# Fitting a minibinder to molybdopterin converting factor, subunit 1

The target is subunit 1 of molybdopterin converting factor: MKLTLTYGGPFYEKTKKHKEIIELDKNSITVQELVKFLFEQYPELAQFFENNPEKIFEFSTIIVRGRVLIPQDLPRVHLSDGEEVFFLPVVHGGII

The starting binder has 64 residues: GPTVVEVYFGDLRNEARTAEDTEEKLEYFREMHPAHVIAFRAKGIPVTDERLEEIREEILADLQ

The two are predicted to dock like this:
Amino acid sequence: MKLTLTYGGPFYEKTKKHKEIIELDKNSITVQELVKFLFEQYPELAQFFENNPEKIFEFSTIIVRGRVLIPQDLPRVHLSDGEEVFFLPVVHGGII
Amino acid sequence: GPTVVEVYFGDLRNEARTAEDTEEKLEYFREMHPAHVIAFRAKGIPVTDERLEEIREEILADLQ
């Protein structure tokens, strides 16, 4: 399967890429499995998030099929061929 | 001081500015902007479509 990944914020900073196409010898993976794969490929990214996929939500927003994910979505949302995943900076509210 | 929406899209403008070429800056910003709108709207912070378009236009002009 092929996935198109778009990187902003910490994901851009730690991968040095704005976009990446990955090819996996699988028909489906969860978003959690994708994140673990990215942590294996990018040690600085893994270190920033303490090897913990849930820490991503402190600094980033994940979008799949036009929907913003919550931490409970990581093991439940599956990705298939030709899909896009966005890793964007988190929105901070109420800052003076 | 700047509003939350101005800060969020200002960060995207700053990421686009890392490119040296004007057309690369514009292409990056245009490509990334729709997903940033989705992320911003999901937080529930009030903003009009008119205000979002105003900010988009200001940044596109600034990147030139």

The site centres on the target's strands, where I63, F86 and L88 offer a hydrophobic surface to the binder's second helix. The binder's first helix reaches the target's G9 loop and its tail around V91, while target H18 and K19 provide polar partners. All structures and outcomes here are computed predictions, untested by experiment.

Each design makes replacements in the working design, the best sequence up to that point.

## The two helices and neighbouring loops

Problem: What does M32T/H36W, in the binder's second helix, do?

Solution: It is predicted to diminish binding sharply. Binder M32 and H36 originally rest on target T6 and L88, but the variant cannot be placed reliably. Threonine may be too short or tryptophan too bulky. The starting sequence remains the working design.

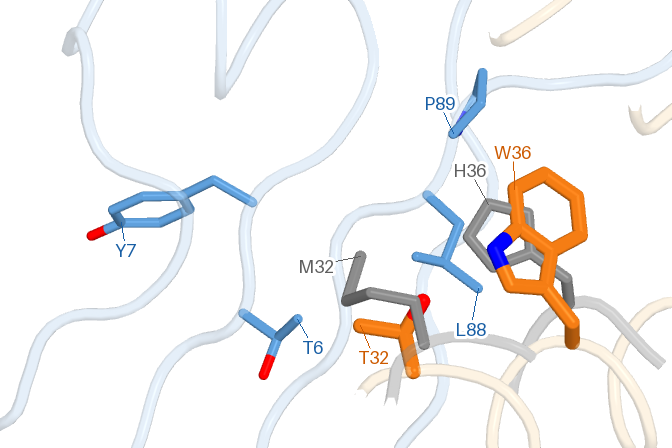
M32T/H36W is shown with old side chains in gray, new ones in orange, and target T6, Y7, L88 and P89 in blue. Throughout, dashed lines are the polar contacts of just the one model drawn; the discussion ignores those that don't recur across predictions.

Problem: How does Y8E/I38E, with a glutamate in each helix, fare?

Solution: It is expected to hurt badly and is dropped. Binder Y8 lies against target P89 and V91, hydrogen bonding to the P89 backbone, while binder I38 covers target I63 and G66. The variant has no dependable pose, plausibly because burying charge on these nonpolar patches is costly.

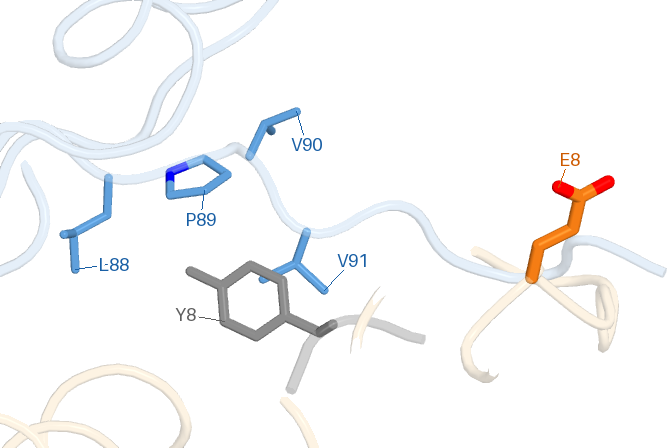
Y8E is overlaid on the earlier pose beside target L88, P89, V90 and V91.

Problem: What follows from E15N/I38L, again one replacement per helix?

Solution: Predicted binding is greatly diminished, and neither is kept. Binder E15 hydrogen bonds to the target's G9 backbone, which the shorter asparagine may not reach. Leucine's different branching could also fit target I63 less well, but the new arrangement is too uncertain to tell.

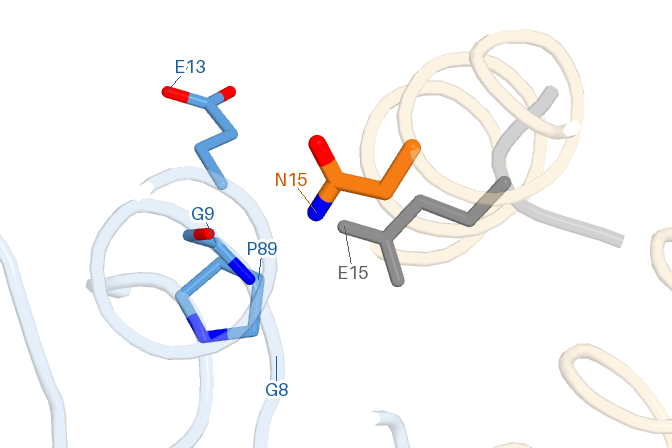
E15N appears with target G8, G9, E13 and P89.

Problem: What about H33Y/I45V, in the second helix and the following loop?

Solution: The pair is predicted to boost binding greatly and enters the working design. Binder position 33 has no lasting target contact before or after. Binder I45 grazes target V91 and G93, whereas V45 grazes V91 and H92.

Elsewhere, binder Y8 moves its hydrogen bond from the target's P89 backbone to that of V90 and settles against that residue. Binder E15 gains contact with target G8, and binder A39 eases away from target T61. The effect may be an indirect change in seating, and neither replacement can be credited alone.

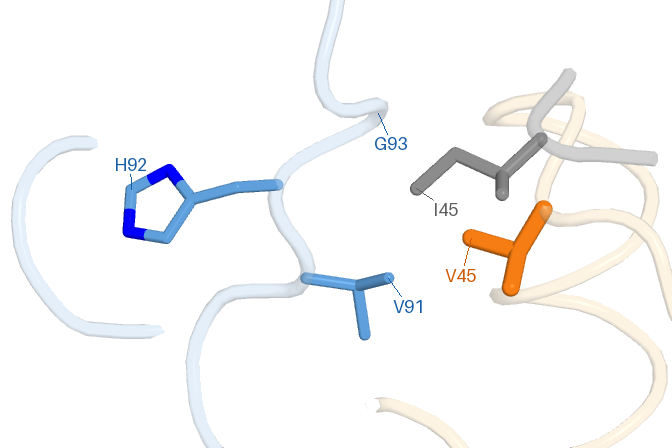
I45V is drawn beside target V91, H92 and G93.

Problem: How does the binder respond to the loop replacement D21T?

Solution: Here it is expected to hurt severely, so D21 stays. Neither side chain steadily touches the target, yet binder Y8 loses its hold on target V90, and binder E15 leaves target G8. Contacts at position 21 do not explain this.

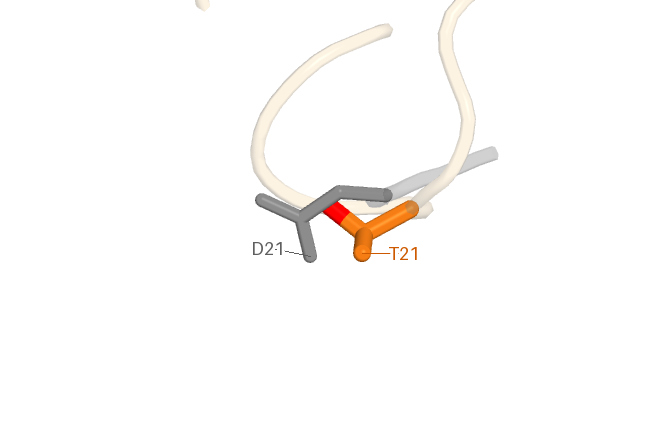
D21T is shown with the old binder overlaid on the new pose and no target residue near enough to draw.

## The strand surface and its polar rim

Problem: What happens with A35V, midway along the second helix?

Solution: It is predicted to diminish binding markedly, and alanine is retained. Both side chains sit on target F86 and L88. With valine, binder H36 gains contact with target P89, but binder Y8 loses target V90 and binder E15 loses target Y12. The extra bulk probably shifts the binder across a closely fitted surface.

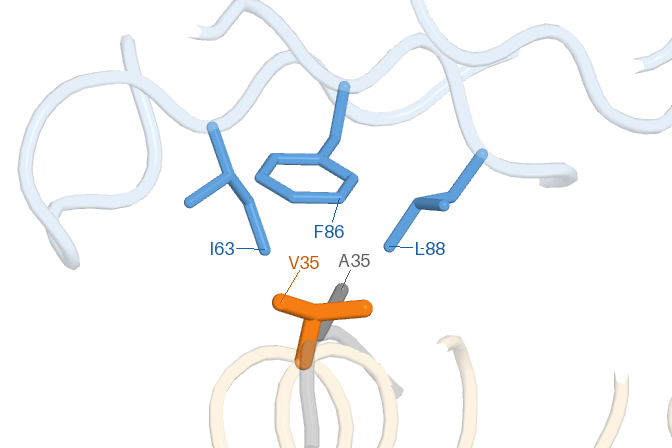
A35V is seen with target I63, F86 and L88.

Problem: Does E27Y/A35K, in the same helix, help or hurt?

Solution: It is expected to hurt greatly and is set aside. No trustworthy pose emerges. Tyrosine cannot reproduce binder E27's salt bridge to target K19, and lysine brings length and charge where alanine meets target F86 and L88. Either could be responsible.

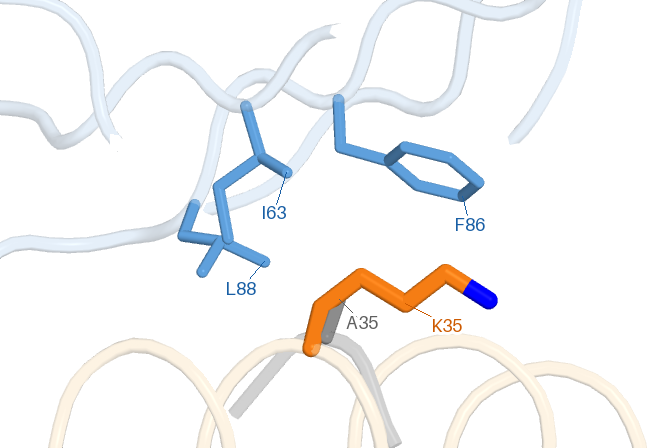
A35K is shown near target I63, F86 and L88.

Problem: What is the effect of E24H/A39V, also in the second helix?

Solution: Modelled binding is sharply diminished, leaving the working design unchanged. Binder E24 only brushes target H18, while binder A39 lightly touches target T61, I63, V68, L88 and V91. So enclosed a position may lack room for valine, although the variant's placement is unresolved and histidine may contribute.

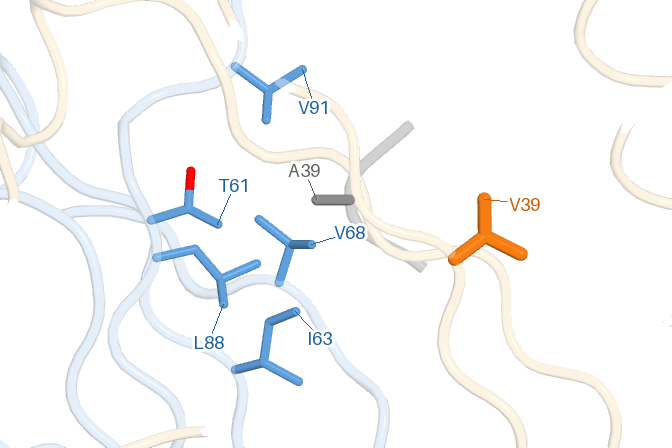
A39V is overlaid on the earlier pose among target T61, I63, V68, L88 and V91.

Problem: How does T18R, in the first helix, fare?

Solution: It is expected to hurt badly, so threonine stays. Binder T18 hydrogen bonds to target Y12 and H18, whereas arginine merely leans on Y12. Binder E15 also loses its packing against target G8 and Y12, and binder E27 its salt bridge to target K19. A compact hydroxyl side chain seems to suit this rim better.

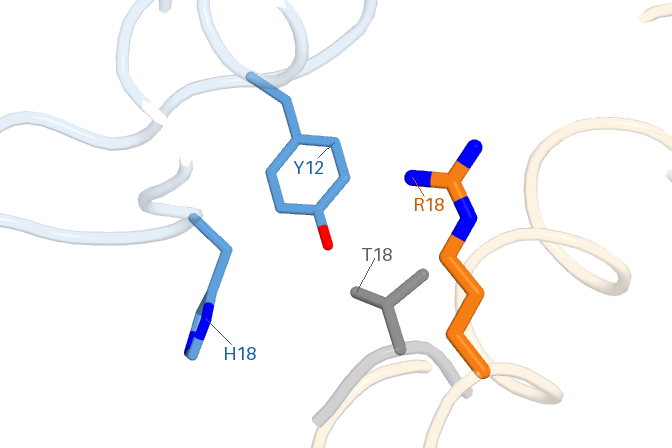
T18R appears beside target Y12 and H18.

## The target's tail, strands and glycine loop

Problem: What does Y8L/A35I, spanning both helices, do?

Solution: It is predicted to diminish binding greatly and is discarded. Leucine cannot make binder Y8's hydrogen bond to the target's V90 backbone, and isoleucine may crowd target F86 and L88, as valine seems to. Without a reliable pose, both explanations remain tentative.

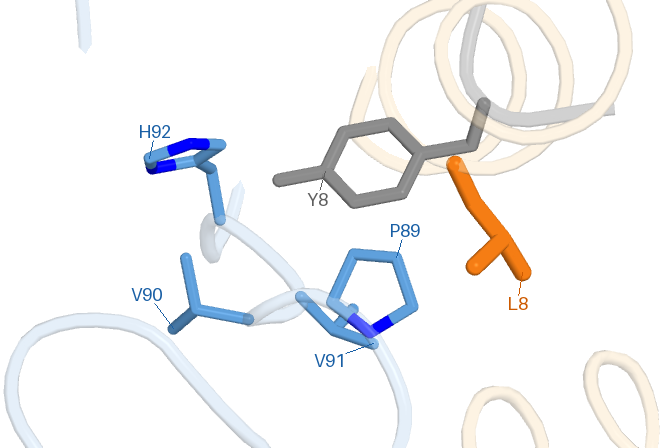
Y8L is drawn with target P89, V90, V91 and H92.

Problem: And if the pairing is Y8L/E27W?

Solution: This too is expected to hurt severely and is not kept. Binder L8 retains target V91 but lets go of V90. Binder W27 lies against target K19 without a salt bridge, and binder E31 loses its bridge to that lysine as well. These losses apparently outweigh relief from the like-charge encounter between binder E15 and target E13.

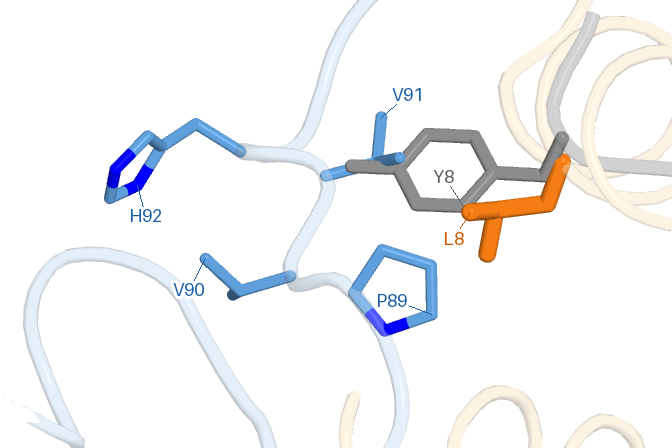
Y8L is shown next to target P89, V90, V91 and H92.

Problem: What comes of A35L/A39M, on successive turns of the second helix?

Solution: Predicted binding is heavily diminished, so both alanines remain. They face the target's hydrophobic surface around I63, F86 and L88. The variant finds no convincing position, suggesting that larger side chains hold the helix away even when they are nonpolar.

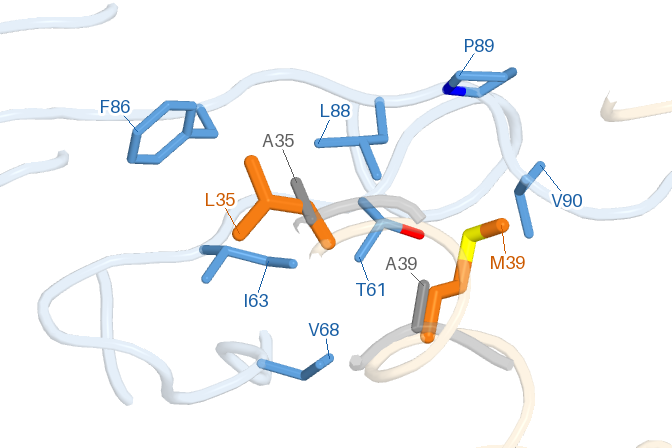
A35L/A39M appears with target T61, I63, V68, F86, L88, P89 and V90.

Problem: How does the second helix take E27G/A35P?

Solution: The pair is expected to hurt greatly and is dropped. Glycine removes the charge that pairs with target K19, and proline replaces the alanine over target F86 and L88. Both tend to destabilize helices, which may be why no clear binding arrangement appears.

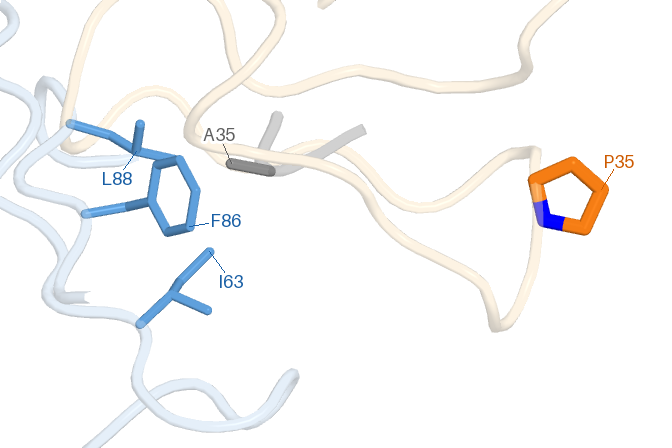
A35P is overlaid on the earlier pose near target I63, F86 and L88.

Problem: What results from E15S/M32T, with a hydroxyl side chain in each helix?

Solution: It is predicted to diminish binding sharply and is not adopted. Binder E15 rests on target G8 and Y12 and hydrogen bonds with G9 and H18, while serine only skims H18. Binder M32 spans target T6 and L88, while threonine scarcely reaches T6.

Binder Y8's hydrogen bond returns to target P89 and binder A39 regains target T61, but binder E27 loses its bridge to target K19 and binder Y28 leaves target T6. The shorter side chains probably lack the necessary reach.

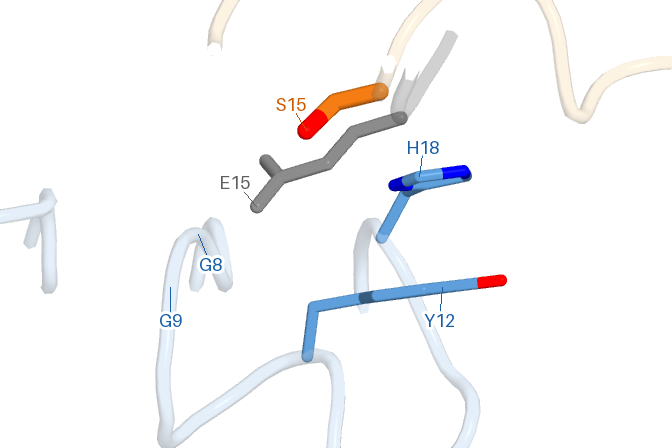
E15S is seen with target G8, G9, Y12 and H18.

Problem: What does Y8M do in the first helix?

Solution: It is predicted to boost binding and joins the working design. Methionine gives up tyrosine's hydrogen bond and packing at target V90, lying instead against P89 and V91. That bond is evidently dispensable, and a flexible, unbranched side chain may follow the nonpolar tail more closely.

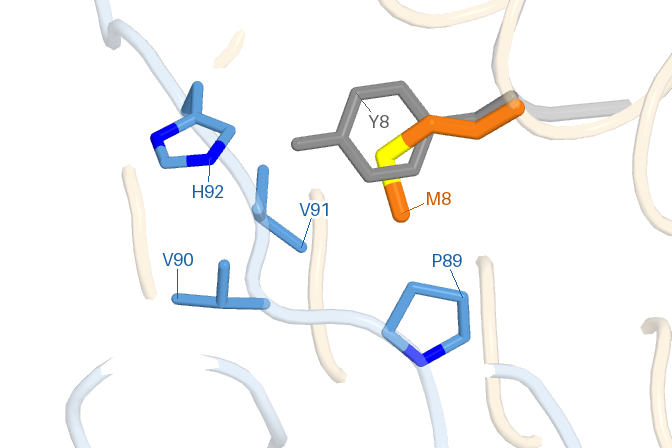
Y8M is drawn beside target P89, V90, V91 and H92.

## The margins of the interface

Problem: How does V4L/A16H, toward opposite ends of the first helix, fare?

Solution: It is expected to hurt badly, and neither is retained. Binder V4 just brushes target V91 and H92, as binder A16 does target H18. The variant cannot be positioned with certainty, perhaps because one of these light contacts leaves little spare room.

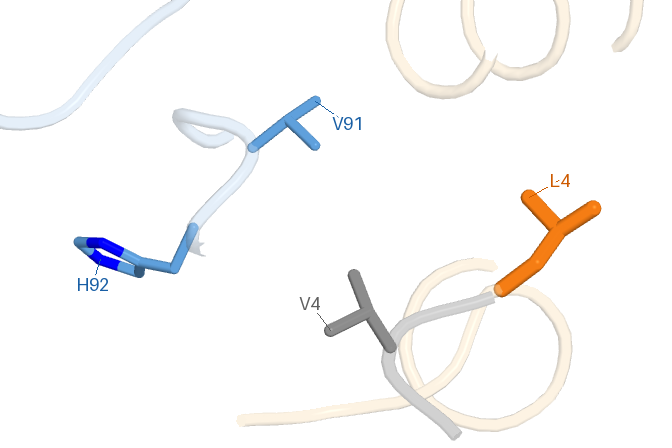
V4L is overlaid on the earlier pose beside target V91 and H92.

Problem: What about D21T/P34A, in a loop and the second helix?

Solution: The pair is expected to help and is carried forward. Neither position holds a steady target contact before or after. Binder T18 loses its packing against target Y12, and binder E31 approaches the like-charged target E84, so contacts do not explain the gain. Replacing proline may steady the helix, but P34A is never tried alone, and the earlier D21T design also lacks M8.

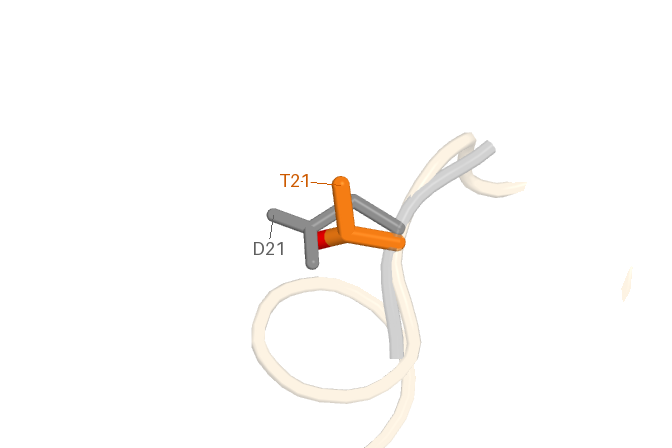
D21T is shown with no target residue close enough to draw.

Problem: What follows from I38H/K43E, late in the second helix?

Solution: It is predicted to diminish binding greatly and is rejected. Binder H38 stays against target G66 and hydrogen bonds to its backbone, but loses isoleucine's contact with target I63. Binder E43 still meets target V91 but lacks K43's backbone hydrogen bond to target G94. The new bond seems insufficient to repay these losses.

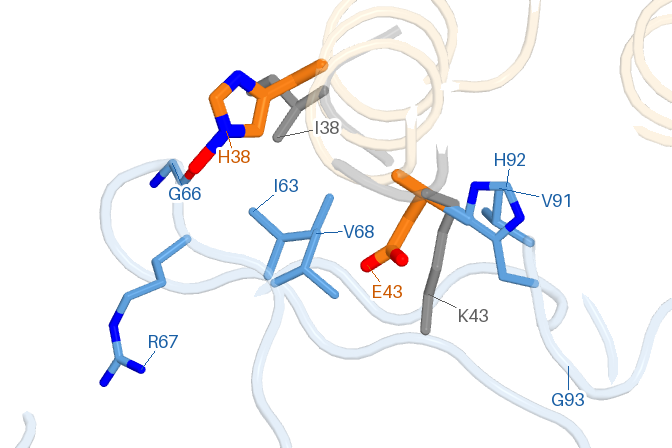
I38H/K43E appears with target I63, G66, R67, V68, V91, H92 and G93.

## The whole interface

The best design overall carries Y8M/D21T/H33Y/P34A/I45V and is predicted to bind far better than the start: GPTVVEVMFGDLRNEARTAETTEEKLEYFREMYAAHVIAFRAKGVPVTDERLEEIREEILADLQ

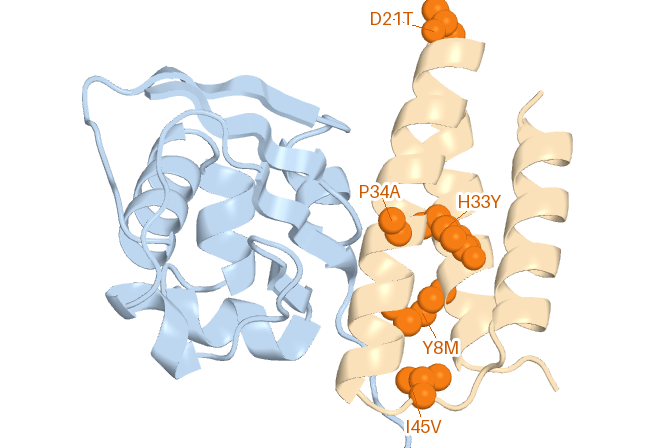
The final complex shows the target in pale blue, the binder in pale orange, and side chains that differ from the start as orange spheres.

The predictions favor a helix lying close against the target's strands, with small alanines at binder positions 35 and 39. Around them, binder M32 and H36 cover target L88, and binder I38 supplies a hydrophobic partner for target I63. The target's tail suits a flexible nonpolar methionine at binder position 8, with binder F40 and K43 also meeting target V91.

At the polar rim, they favor a long glutamate at binder position 15, a compact hydrogen-bonding threonine at 18, and acidic side chains at 27 and 31 facing target K19. Binder Y28 sits against target T6, Y7 and H18. Beyond the main contacts, H33Y/I45V and D21T/P34A are supported only as pairs.

They disfavor bulk at binder position 35 and arginine at 18, each tested alone. On the less direct evidence of paired replacements, they also disfavor charge on the hydrophobic patches, bulk at 39, shorter side chains at 15 and 32, and added glycine or proline in the second helix.